Interviewer: The target is 5-carboxymethyl-2-hydroxymuconate isomerase: MPNLTIFIQAEKMPPEANLAELTERCTRLCTDVLQAALDNVHVIYVAARQGRGHPAYAEIKFRLEPLRTPSVMDAFMARLDEAIKRHTGLTARIRCFGYPAPAIYARN

The starting binder is a nanobody: QLQLVESGGGLVQAGGSLRLSCTASGSTRSMGWFRQGPGKEREFVAVILIGIDSTYYVDSVKGRFTISRDNAKNTLYLQMNSLKSEDTAVYYCAANSDGSETADYWGKGTRVTVSS

Predicted structure:
Amino acid sequence: MPNLTIFIQAEKMPPEANLAELTERCTRLCTDVLQAALDNVHVIYVAARQGRGHPAYAEIKFRLEPLRTPSVMDAFMARLDEAIKRHTGLTARIRCFGYPAPAIYARN
Amino acid sequence: QLQLVESGGGLVQAGGSLRLSCTASGSTRSMGWFRQGPGKEREFVAVILIGIDSTYYVDSVKGRFTISRDNAKNTLYLQMNSLKSEDTAVYYCAANSDGSETADYWGKGTRVTVSS
């Protein structure tokens, strides 16, 4: 963690160059705002069939840490929203889910 | 492992000022201050994010407290101005790990007592 998954309506999937730029920006947001180690940052895009709501859904799963406060998470979400809008032209529903370290079972 | 050593606590009159320091034995990511008042749970006070130097505060201390860091000395500061009796607490330095399964680091704390 952090694991960032961005579901994008298939018909609105941006070109690979835009996704490459978005990936670079999301990675910097994770390292700079969440203070994550680079090797732990994963960004995945999923082409999806939208049923209702915003054409994109961004979900981040992260480890709860004392210094990842509500104010820090608010800043992260605001900058992620700006990055998604800039590089895709879309508004994404954004949800962040924090897990305490003992609740995370991990391999690889 | 990383060690955090706080200093600068003490007794001060309401309206006074105090500066807390925390020296880290090695490299850190984010650093911050927490406090625990008598009979209360530990609460967030302030954080500084390494590299971009963004700062965040709990609402009750905004405008009165300033967090800063000297990267060359691996030292975190908390300048506390316009102190109130409600600021009486043990103040703890915290440092973030690499964000995976590494433990978070805490100092032993430094006591601040604000008298009326």

Where do they meet?

Designer: Binder Phe34, Val47 and Trp106 cover the target's Pro66–Leu67 loop, while Arg29, Ser30 and Leu49 gather around target Gln35. Binder Phe44 meets target Thr69, and Tyr56 rests on the following helix. Numbering is sequential along each chain, not by an antibody scheme. All structures and binding outcomes here are computed, with no measurements behind them.

Interviewer: Binder Leu49 touches target Val33 and Gln35, and Asn96 hydrogen-bonds to target Glu65. Does Leu49 to Lys with Asn96 to Pro strengthen binding?

Designer: No, predicted binding weakens greatly, and no reliable pose emerges. Lysine may bury a charge, and proline cannot make asparagine's side-chain hydrogen bond; either could be responsible.

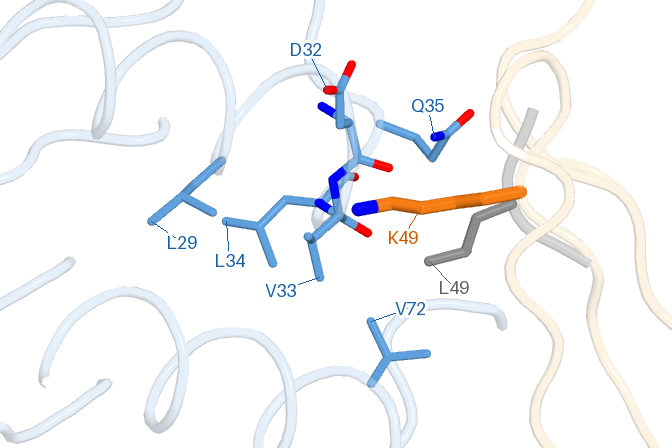
Leu49 to Lys on the earlier pose near target Val33 and Gln35, with the old side chain gray, the new orange and target residues blue. These views use one predicted model apiece and draw its polar contacts as dashes; a bond that most other predictions lack is treated as absent in the text.

Interviewer: Binder Ile50 has a backbone hydrogen bond to target Gln35. Is Ile50 to Val tolerated?

Designer: Yes, with predicted affinity about unchanged. The bond survives, probably because it needs no particular side chain, and binder Arg29 gains one to the backbone of Gln35.

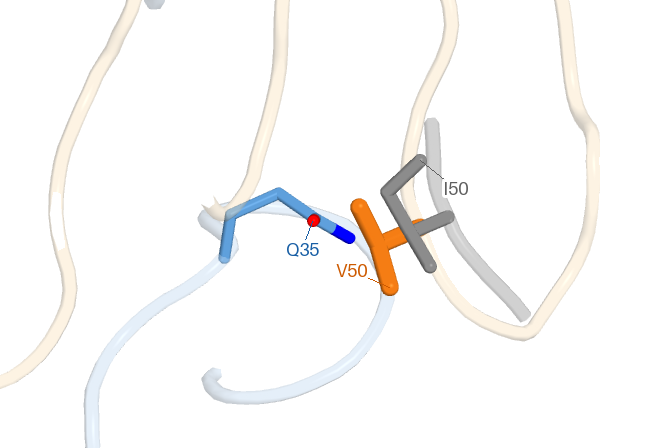
Ile50 to Val beside target Gln35.

Interviewer: Binder Gly51 has no steady target contact. What is the expected effect of Gly51 to Ala?

Designer: Essentially none. Alanine meets target Asp32 and binder Leu49 reaches target Val72, but binder Ile50 loses its hydrogen bond and Ile52 its packing against Asp32. These changes may cancel.

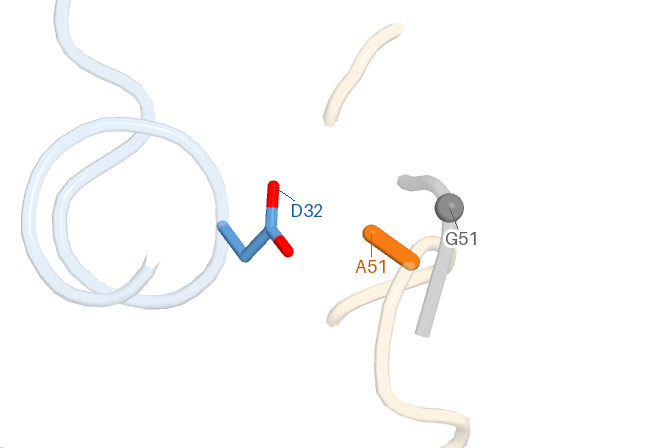
Gly51 to Ala beside target Asp32.

Interviewer: Binder Gly32 grazes target Leu67. How do you rate Gly32 to Arg for affinity?

Designer: Strongly negative, by prediction. No convincing complex forms, probably because arginine has no room against the loop.

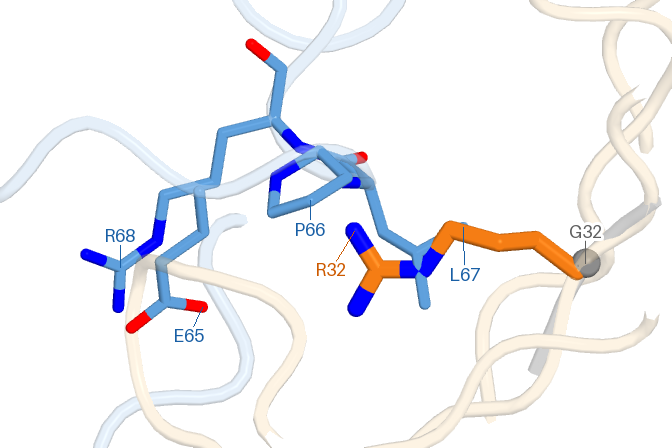
Gly32 to Arg on the earlier pose, near target Glu65 through Arg68.

Interviewer: Binder Ser100 has a backbone hydrogen bond to target Arg63. Does Ser100 to Pro with Gly51 to Ala make a weaker or stronger partner?

Designer: Stronger, the prediction says, so this becomes the best design so far. Pro100 only brushes target Asn40, and binder Thr102 now bonds to Arg63. The earlier shifts around Ala51 recur, and binder Ser30 loses its backbone bond to target Gln35. Since Ala51 alone is neutral, proline may help by stiffening its loop, though it could need the alanine.

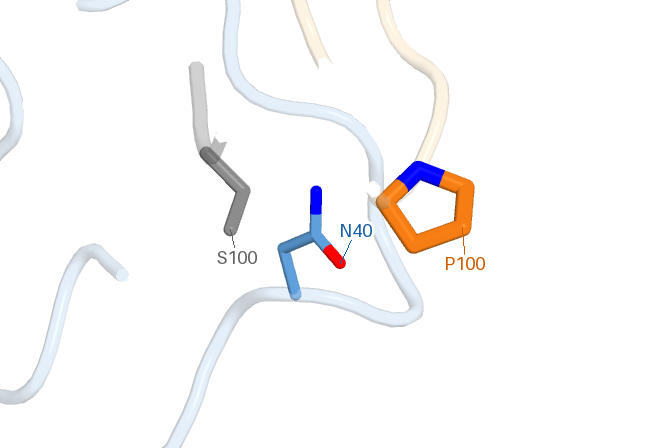
Ser100 to Pro near target Asn40, with the old binder laid onto the new pose.

Interviewer: Binder Asn96 still hydrogen-bonds to target Glu65. Does Asn96 to Arg bring stronger binding?

Designer: Yes, much stronger predicted binding, and it is carried forward. Arginine forms a salt bridge with Glu65, bonds to the backbone of target Gln35 and packs against both. Linking these two loops seems to outweigh the nearby positive charge of target Arg68 and binder Leu49's lost contact with target Val72.

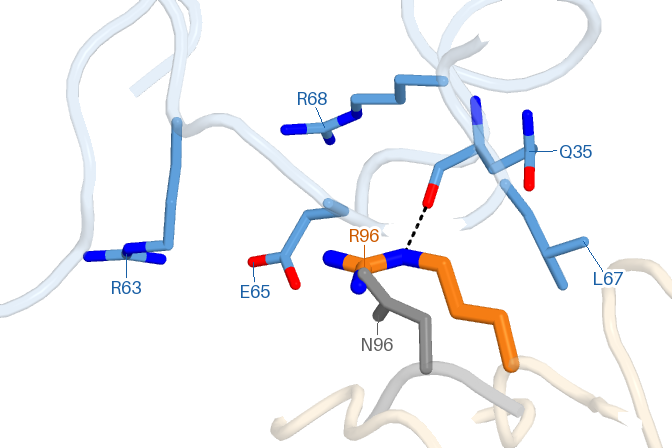
Asn96 to Arg among target Gln35, Glu65 and Arg68.

Interviewer: Is Gly32 to Ile tolerated, where the binder's glycine skims target Leu67?

Designer: No, much of the predicted affinity is lost, and the pose is uncertain. A hydrophobic side chain fares as poorly as a charged one, suggesting that size is the problem.

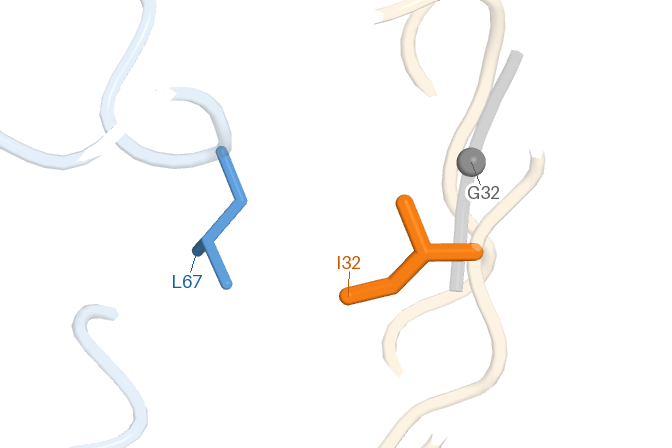
Gly32 to Ile beside target Leu67.

Interviewer: Binder Ser30 hydrogen-bonds and packs with target Gln35, while Leu49 touches target Val33 and Gln35. What should Ser30 to Gly with Leu49 to Val do?

Designer: They are expected to diminish binding sharply. Glycine makes only a backbone bond to Gln35, while valine keeps leucine's partners. A looser backbone or a less filled interface could explain it, but this variant cannot separate them.

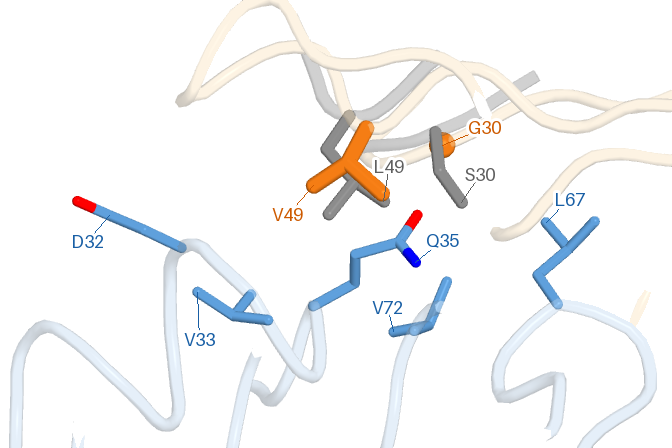
Leu49 to Val and Ser30 to Gly near target Val33 and Gln35.

Interviewer: Binder Arg96 bridges target Gln35 and Glu65, and Asp104 lies against target Pro66, near Glu65's like charge. Rate Arg96 to Gln with Asp104 to Lys.

Designer: Negative for predicted affinity. Lysine keeps the Pro66 contact and forms a salt bridge with Glu65, but glutamine hardly reaches the target. The new ion pair apparently cannot replace arginine's wider network.

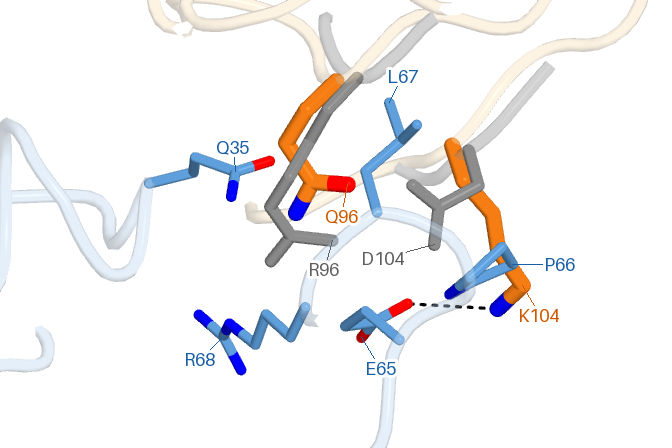
Arg96 to Gln and Asp104 to Lys near target Gln35, Glu65 and Pro66.

Interviewer: In the best design so far, binder Thr102 rests against target Ala37. Is the Thr102 to Asp variant a weaker or stronger partner?

Designer: Stronger, as modelled, and the substitution is kept. Aspartate hydrogen-bonds to target Asn40 and makes both a salt bridge and a backbone hydrogen bond with target Arg63. Its negative charge likely suits this polar, positive patch.

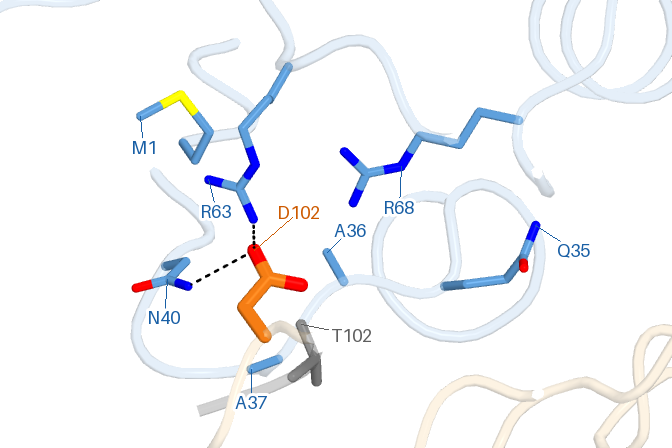
Thr102 to Asp near target Ala37, Asn40 and Arg63.

Interviewer: Binder Arg29 lies against target Gln35 and Ala36, bonding to the latter's backbone, and Ala94 just reaches target Leu67. Does Arg29 to Tyr with Ala94 to Asp strengthen binding?

Designer: No, computed binding falls steeply, leaving no trustworthy pose. Losing arginine's contacts, burying a charge near Leu67, or both could be the cause.

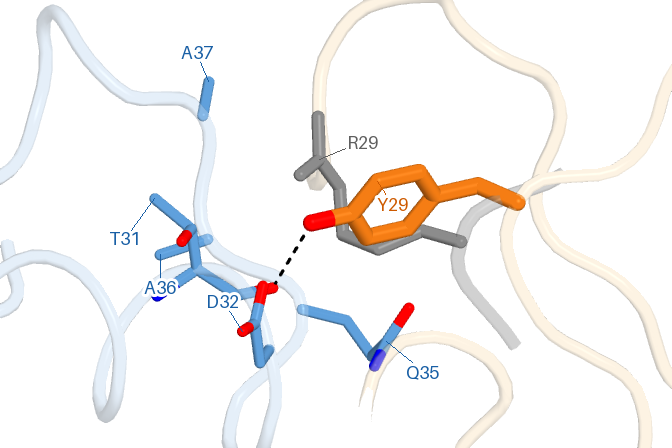
Arg29 to Tyr near target Gln35 and Ala36.

Interviewer: Binder Ser30 bonds to target Gln35, while binder Asp53 has no lasting target contact. Is Ser30 to Ala with Asp53 to Ser tolerated?

Designer: Yes, predicted affinity stays about level. Alanine loses the hydrogen bond but still packs against Gln35, which may suffice. Ser53 finds no partner.

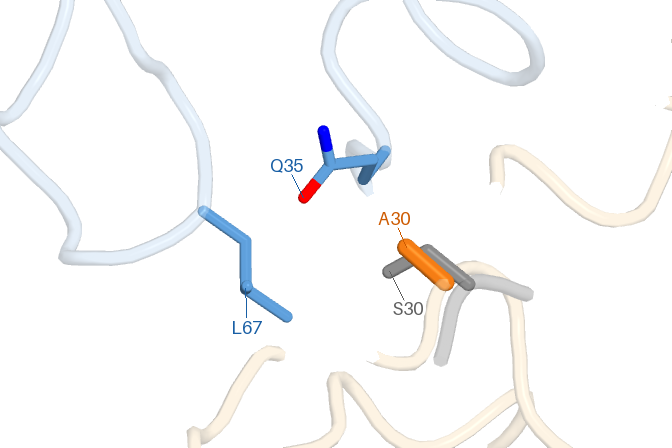
Ser30 to Ala near target Gln35 and Leu67.

Interviewer: What is expected from Asp53 to Ser alone, at that unengaged position?

Designer: No appreciable effect. Serine also stays clear of the target. Binder Asp102 loses its backbone bond to target Arg63, suggesting that this particular bond is dispensable.

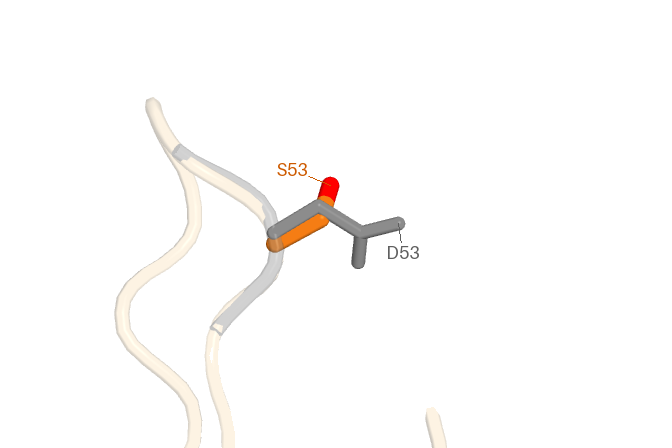
Asp53 to Ser, with no target residue close enough to draw.

Interviewer: Binder Ile52 now lightly touches target Asp32, Val33 and Arg79. How does Ile52 to Tyr rate?

Designer: Strongly negative in the prediction. Yet tyrosine hydrogen-bonds to target Arg25 and packs against Asp32 and Val33, so the contacts do not explain the loss.

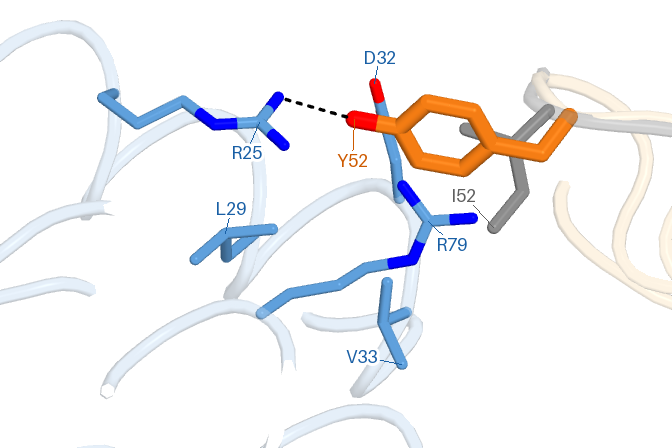
Ile52 to Tyr near target Arg25, Asp32, Val33 and Arg79.

Interviewer: Back at the binder serine that bonds to target Gln35, does Ser30 to Ala alone make a weaker or stronger partner?

Designer: Apparently neither, as computed. Packing against Gln35 again persists, so the hydroxyl seems to add little.

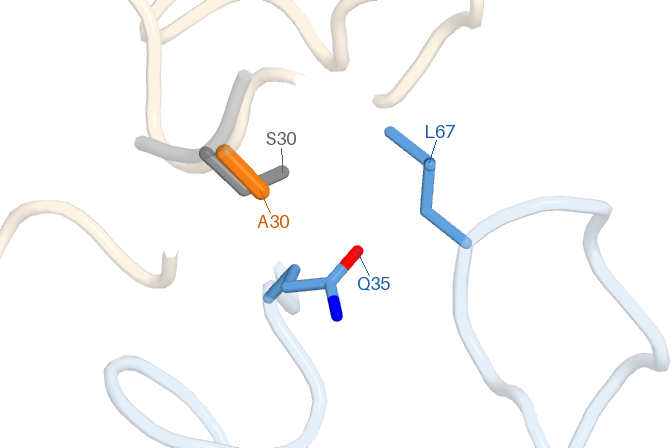
Ser30 to Ala beside target Gln35 and Leu67.

Interviewer: Binder Glu101 has no stable target contact. Does Glu101 to Asp with Ser30 to Ala bring stronger binding?

Designer: No, predicted binding roughly matches the best design so far. Ala30 stays against target Gln35, and Asp101 only grazes target Ala37. Keeping the same charge at the rim probably changes little.

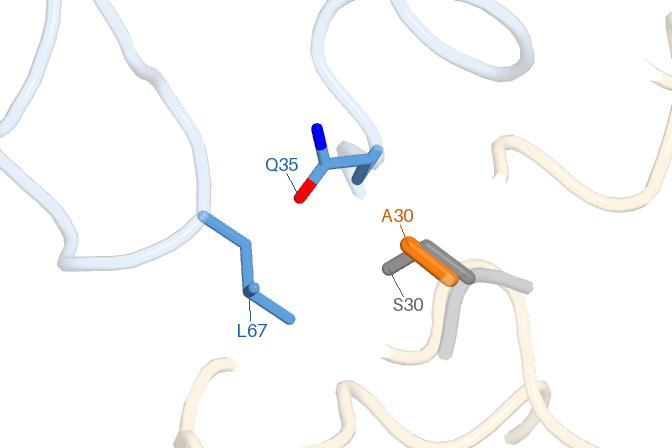
Ser30 to Ala with target Gln35 and Leu67.

Interviewer: Neither binder Ile50 nor Asp53 now holds a steady target contact. Is Ile50 to Val with Asp53 to Ser tolerated?

Designer: Yes, with modelled affinity essentially unchanged. Neither new residue engages the target, which likely explains it.

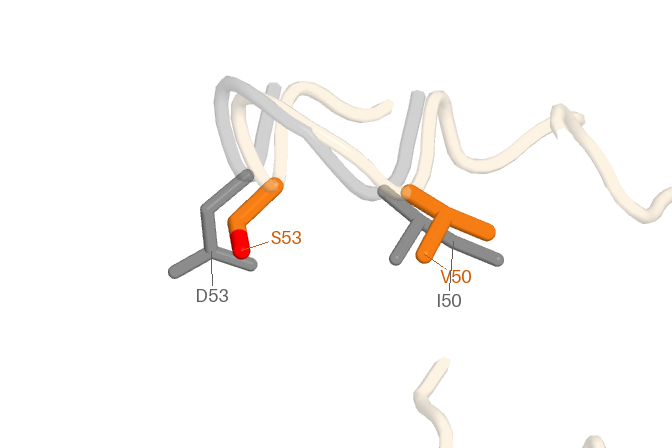
Ile50 to Val and Asp53 to Ser, with no target residue near enough to draw.

Interviewer: Which design is best overall?

Designer: The one carrying Gly51 to Ala, Asn96 to Arg, Ser100 to Pro and Thr102 to Asp. It has a confidently modelled interface and is predicted to bind far better than the start.

Its sequence is: QLQLVESGGGLVQAGGSLRLSCTASGSTRSMGWFRQGPGKEREFVAVILIAIDSTYYVDSVKGRFTISRDNAKNTLYLQMNSLKSEDTAVYYCAARSDGPEDADYWGKGTRVTVSS

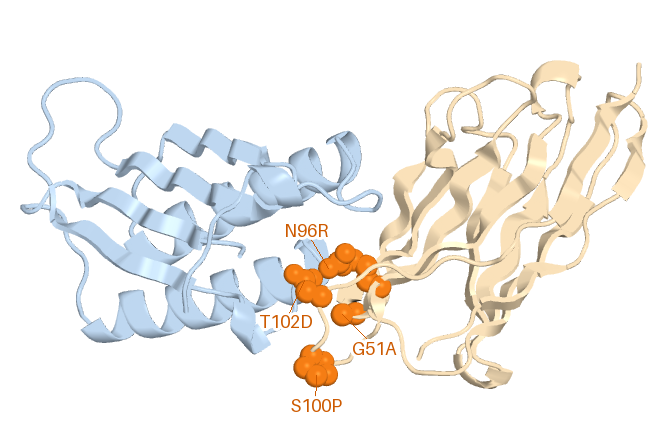
The final complex, with the target pale blue, the binder pale orange and the substituted side chains as orange spheres.

Interviewer: What does this target want from a binder?

Designer: The predictions favor well-placed charges beside a hydrophobic core. At binder position 96 they favor a long, positive arginine spanning target Glu65 and Gln35, and at 102 an aspartate facing target Arg63 and Asn40. Binder Pro100 is favored in company with Ala51.

The core has binder Phe34, Val47 and Trp106 on target Pro66 and Leu67, Phe44 on target Thr69, and Tyr56 on target Ser71, Val72 and Ala75, though no variant tests these. Around target Gln35, binder position 30 accepts serine or alanine. Binder Arg29 and Leu49 are safest retained, although they change only in paired variants. Positions 50, 53 and 101 accept modest substitutions.

The predictions argue against bulk at binder Gly32, tyrosine at 52 and, less certainly, charge at 49 or 94 and glycine at 30. As Tyr52 shows, extra contacts alone do not ensure better predicted binding.